# Mutating a minibinder against a Sphingobacterium DUF7674 family protein

Target sequence: MKEEFLDEDYRDSITFQMGRFKRFIQQAIAKNDLNAFDVMVDFLTKNLPLVDKRVQNAVYLSFLGKLDFSENPDLKKRLGQHLGEAYTDIENYNNSPRNNRGTE

Starting binder: MSPEEIIRQAEDVIDAILPDESDRREARRQLRAVEEVLREGGRDALRELLRRQARRNPDSPAYLLRLFILMLVASVP

In silico complex, binder last:
């Protein structure tokens, strides 16, 4: 039986470290640093499709989906088609009335 | 695209997102070490390295970038 990202401690460690790494792109968004943002977007666009789906999902949910564009909303447009659609899907899911019932 | 190409492309990420030259220099050193592990032991060695490193918490921009890249490279089929 083959397990590539096997136990919950390993997966939780990846998710935690993604959150810490996210700060560099969040800083680029806050500073409107187009070069830093565009280089990272290009890197993910090219390489993320090549990796294991569980890692892809972790990057989408714990990295991309956690980015806050409120300081520079125009940068959201620079995500490109694939990352932009993924971000919008996550944003829509999180803002859906059915899924936004955390008061219970 | 190969794991080696991901590592080469990561050098552009280093230059773009790490503001301090000392952090950039250390990140490059760490990526070359990852590349050597890949060359000597393949994906199994990278996955073992990632397993050991993912639970550490050093306060280092170079470490966080290397860990992110290692996660991607170790995950290529």

All structures and changes in binding described here were predicted by computation, and none was checked by experiment.

## E5R+D12R+L50A

With E5R+D12R+L50A, predicted affinity increased. On helix 1, R12 formed a salt bridge with target D42, despite lying near the positive target K46, while R5 only grazed target L50. On helix 3, the small A50 gave up most of leucine's packing against target F5 and Y10, but neighbouring R51 gained a salt bridge to target D7 and a hydrogen bond to the F5 backbone. Better charge pairing may have helped, though no single mutation can be credited. This mutant became the running best.

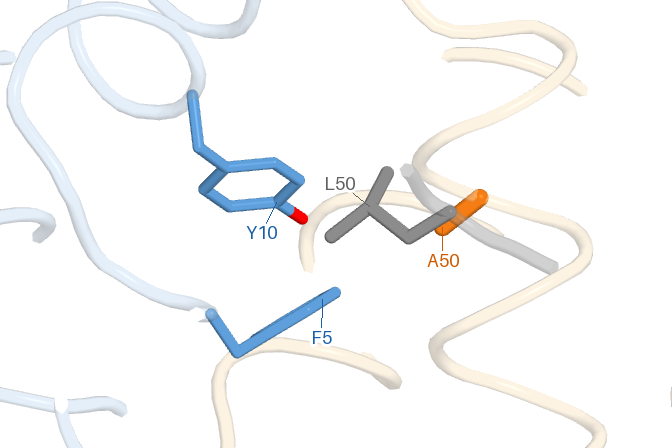
L50A beside target F5 and Y10, with the old side chain gray, the new one orange and target residues blue. Only one of the repeated predictions is pictured each time, with dashes for its possible hydrogen bonds; only those that persist from model to model count as bonds in the text.

## Q9S

Q9S, on helix 1, was predicted to be tolerated, with no clear gain. Like glutamine, serine packed against target F43 and hydrogen-bonded to target N47, so a shorter polar group apparently sufficed. The running best kept Q9.

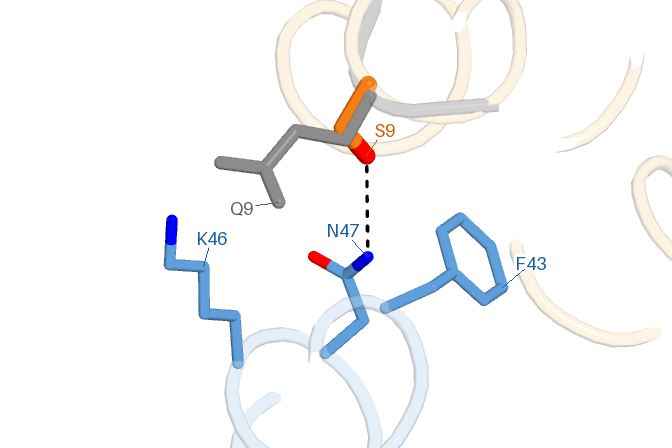
Q9S with target F43, K46 and N47.

## A54V

A54V left predicted affinity about level and was not kept. The larger side chain on helix 3 reached target Y10 and S13, and the backbone hydrogen bond to target Q17 survived. Binder M71 lost its contacts with Y10, however, perhaps cancelling the gain.

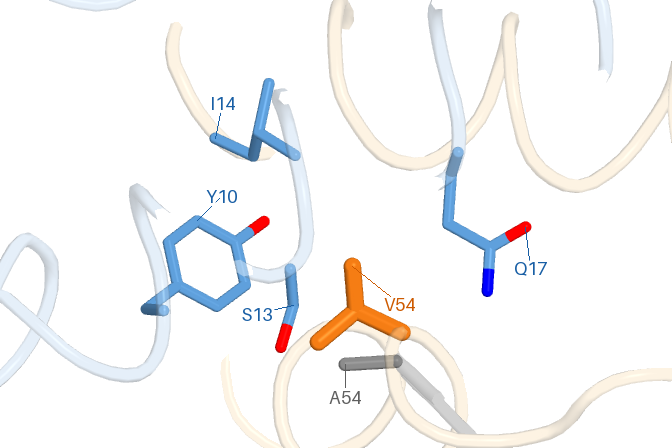
A54V among target Y10, S13, I14 and Q17.

## R5Q

Reverting R5 to an uncharged residue with R5Q was neutral in the model. Arginine had only brushed target L50, and glutamine found no lasting partner. The positive charge here therefore seemed unimportant, although R5 stayed.

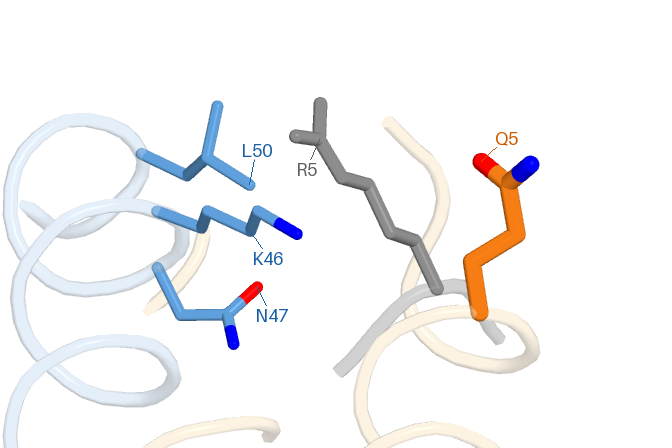
R5Q near target K46, N47 and L50.

## I6Y

I6Y was predicted to be damaging and was dropped. Isoleucine on helix 1 had packed against target F43, N47 and L50, whereas tyrosine retained only N47. Binder A10 and I69 also lost F43, suggesting that the bulky ring disturbed the hydrophobic cluster around it.

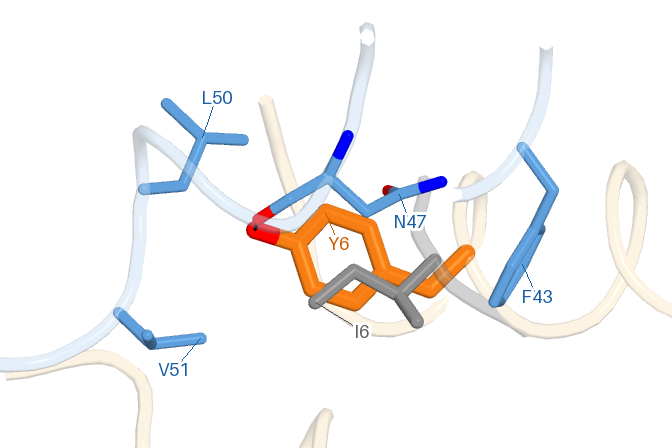
I6Y with target F43, N47, L50 and V51.

## R56S

Predicted affinity hardly moved with R56S, and R56 remained. This loop residue hydrogen-bonded to target Q17 through the backbone, an interaction that serine preserved without arginine's length or charge.

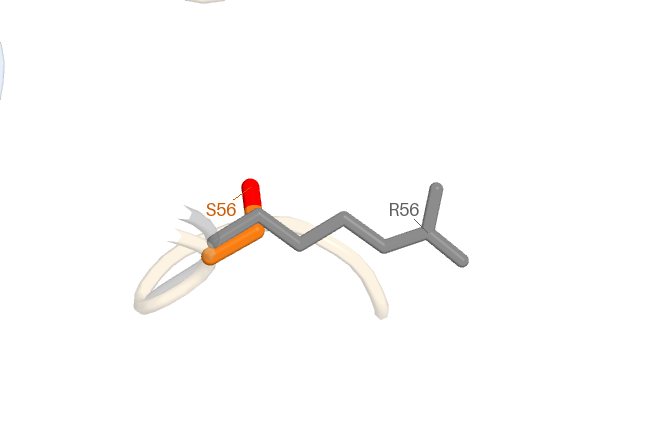
R56S, with no target residue near enough to draw.

## Q9A

The model tolerated Q9A, though it was not adopted. Alanine still packed against target F43 but could not hydrogen-bond to target N47. That bond, shared by glutamine and serine, thus appeared dispensable.

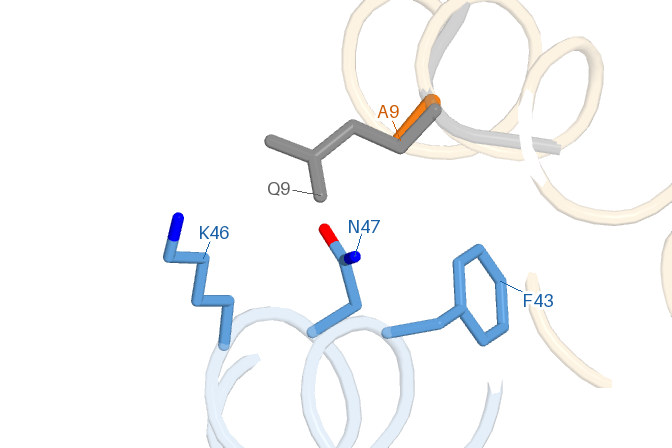
Q9A with target F43, K46 and N47.

## A10L

A10L lowered predicted affinity and was set aside. Both side chains packed against target F43 from helix 1, so leucine's bulk brought no new partner. Farther away, binder R55 and N57 lost hydrogen bonds to target S13 and R20, while binder D59 gained a salt bridge to R20. Crowding may have nudged the binder, but the contacts give no clear cause.

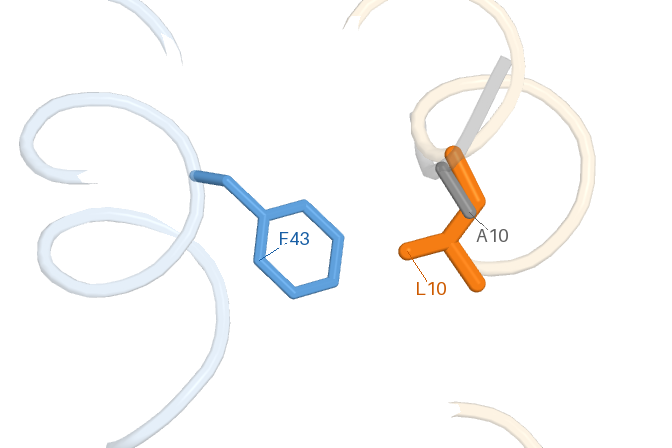
A10L against target F43.

## R12L+I17T+L72A

R12L+I17T+L72A made the binder far less likely to bind, by the model, and was discarded. L12 could not form the salt bridge to target D42. At the end of helix 1, the smaller, polar T17 kept target A36 but lost F24 and M40, and on helix 4, A72 no longer reached target F43. The whole binder also shifted. Thinning two hydrophobic contacts at once is a plausible cause, but the mutations' shares cannot be separated.

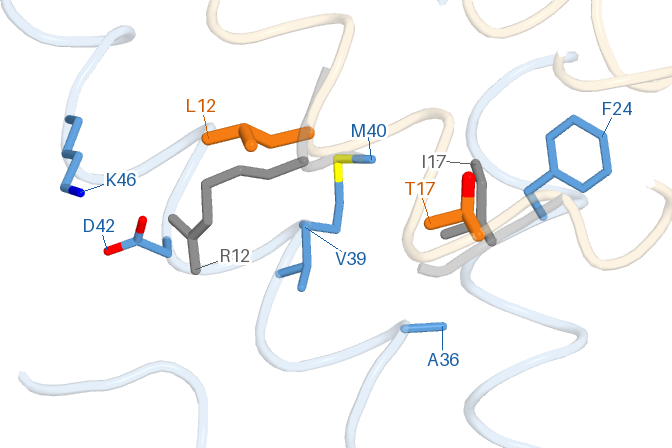
I17T and R12L with target F24, A36, V39, M40, D42 and K46.

## R56N

R56N made little difference to predicted affinity and was not retained. The backbone hydrogen bond to target Q17 persisted, joined by one to target R20. As with serine, the side chain seemed to matter little in this loop position.

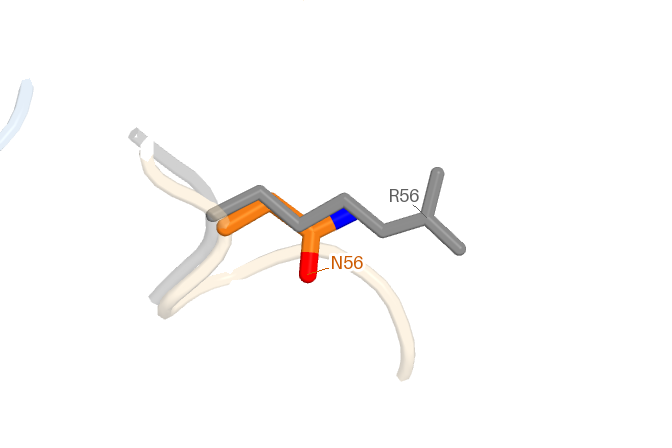
R56N, with no target residue within drawing range.

## R47K

The conservative R47K was predicted to be tolerated. Both residues packed against target F5 from helix 3, probably because each offers a long hydrocarbon stem to the ring. R47 was left in place.

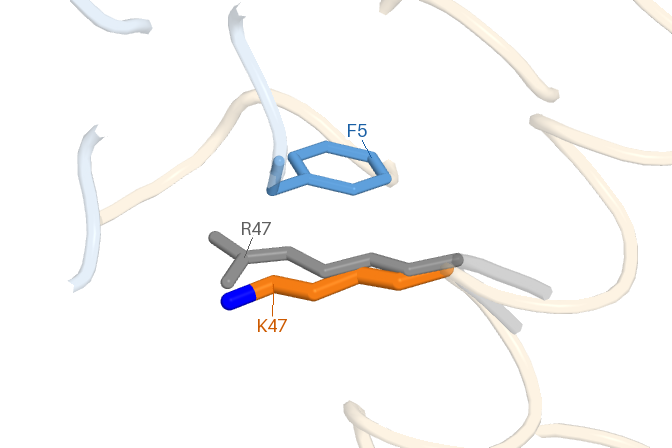
R47K beside target F5.

## L18S

With L18S, predicted affinity stayed much the same, and the running best kept leucine. Serine, in the loop after helix 1, lost the packing against target F24. That contact may be peripheral, or new packing by binder A16 on target A36 and binder F68 on target L44 may have compensated.

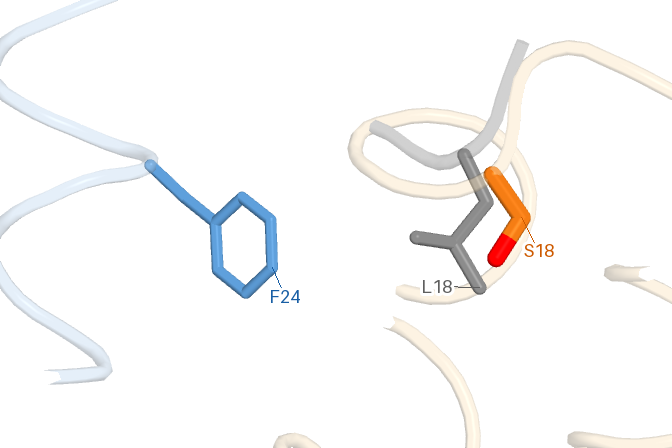
L18S near target F24.

## I6R

I6R was predicted to weaken binding and was rejected. Arginine packed against and hydrogen-bonded to target N47, but gave up target F43 and L50, and binder I69 again lost F43. Together with I6Y, this suggests that the site suits a compact hydrophobic side chain better than a larger one with a polar tip.

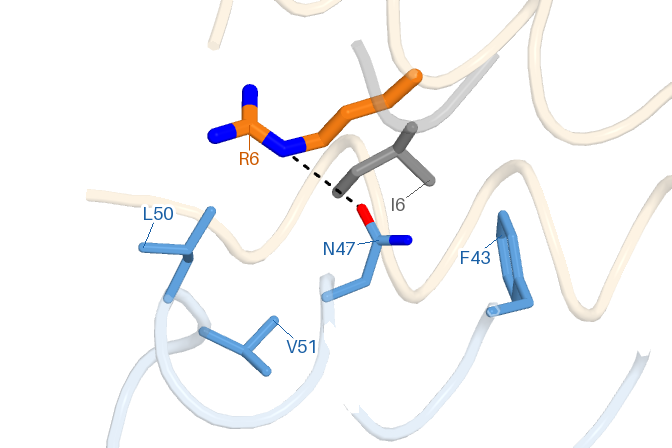
I6R with target F43, N47, L50 and V51.

## L18H+R55T+A74L

Predicted affinity decreased with L18H+R55T+A74L, which was not carried forward. H18 lost target F24. On helix 3, T55 lacked arginine's salt bridge to target D9 and hydrogen bond to target S13, while on helix 4, L74 packed against target Y10 instead of F5. Binder R47 and R51 also lost contacts with target F5 and D7. Since L18S had shed F24 harmlessly, R55T and A74L are the likelier causes, though neither was tested alone.

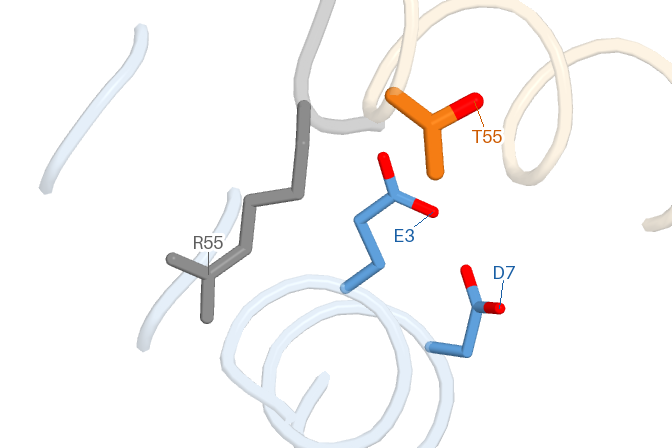
R55T near target E3 and D7, with the old binder laid onto the new pose.

## P58D

P58D was predicted to be advantageous and became the running best. Aspartate, in the loop before helix 4, kept proline's backbone hydrogen bond to target R20. Its neighbour D59 gained a salt bridge to R20, and binder R51 and A54 packed against target Y10. A more flexible, more negative loop may sit better beside this arginine. The salt bridge is unlikely to be the whole explanation, because it also appeared in mutants that fared worse.

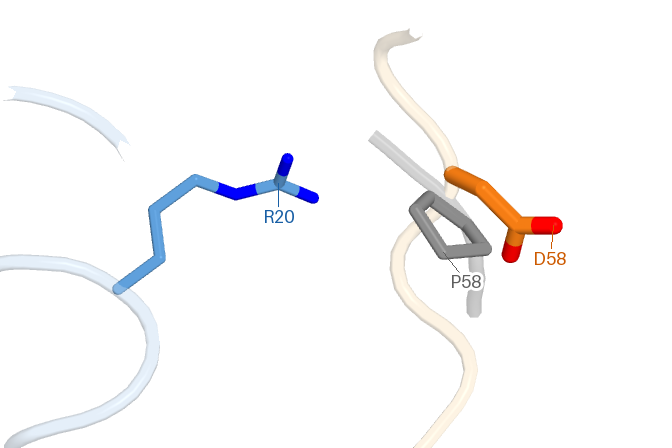
P58D beside target R20.

## R12H

R12H had no clear effect on predicted affinity, so R12 stayed. Histidine lost the salt bridge to target D42 and only grazed target V39, but it also removed the like-charge encounter with target K46. Attraction and repulsion may have roughly balanced, which cautions against crediting the first mutant's gain to this salt bridge.

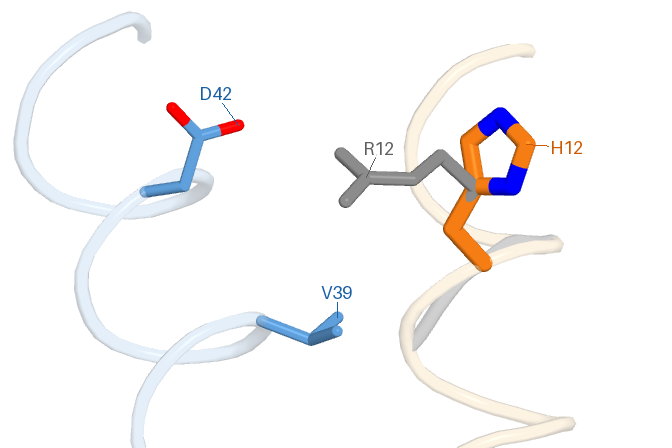
R12H with target V39 and D42.

## I17A

By the model, I17A made binding less likely, and isoleucine was retained. Alanine still touched target F24 but lost A36, while binder F68 lost target M40 and binder R12 lost its salt bridge. Alanine was probably too small to fill this hydrophobic patch, which suggests that I17T also contributed to the earlier large decrease.

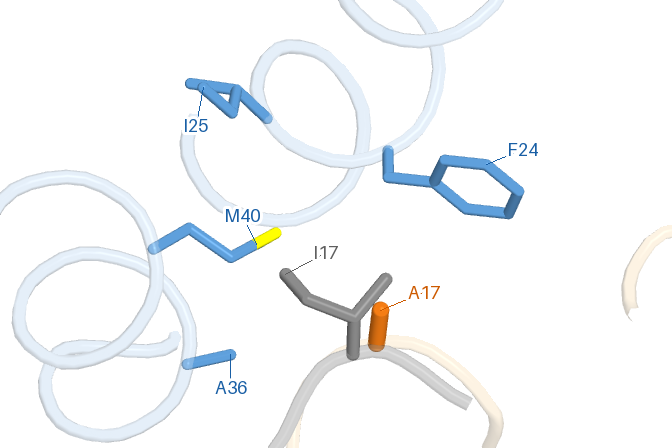
I17A among target F24, I25, A36 and M40.

## M71I

M71I increased predicted affinity and was kept. On helix 4, methionine had packed against target I14 and the polar Q17, whereas isoleucine packed against I14 and the hydrophobic M18. Binder F68 additionally reached target F63. The stiffer, branched side chain may have seated this helix more snugly on the target's nonpolar surface.

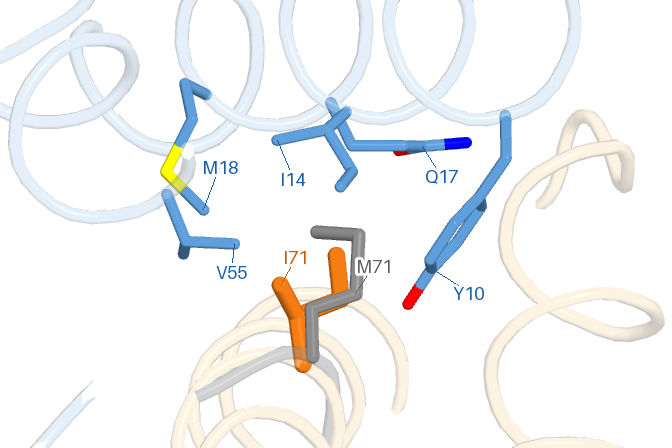
M71I among target Y10, I14, Q17, M18 and V55.

## The overall best design

The best design carried E5R+D12R+L50A+P58D+M71I. It was predicted to bind far better than the starting binder, with a confidently modelled interface.

Final binder: MSPERIIRQAERVIDAILPDESDRREARRQLRAVEEVLREGGRDALRELARRQARRNDDSPAYLLRLFILILVASVP

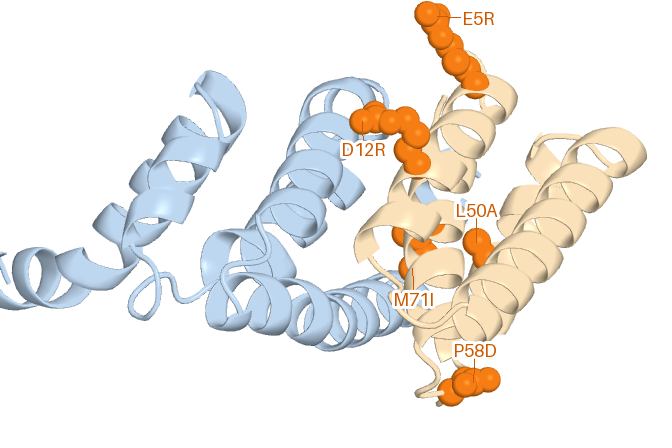
The final complex, with the target pale blue, the binder pale orange and the side chains that differ from the start as orange spheres.

## What this target wants from a binder

The predictions favor well-fitted hydrophobic side chains at the centre of the interface. Binder position 6 suited isoleucine against target F43, position 17 isoleucine against target F24, A36 and M40, and position 71 isoleucine against target I14 and M18. Binder F68 lay among target M18, F21, M40, L44 and F63, though it was never mutated.

Around this core, the predictions favor aspartate over proline at binder position 58, near target R20. Binder R51 and R55 paired with target D7 and D9, but their individual value was not isolated. Binder positions 5, 9, 12, 18, 47, 54 and 56 each accepted a substitution with little predicted change.

The model argues against tyrosine or arginine at binder position 6, leucine in place of A10, and a smaller side chain at 17. Changes at 55, 72 and 74 deserve caution, although they fared poorly only in combination with other mutations.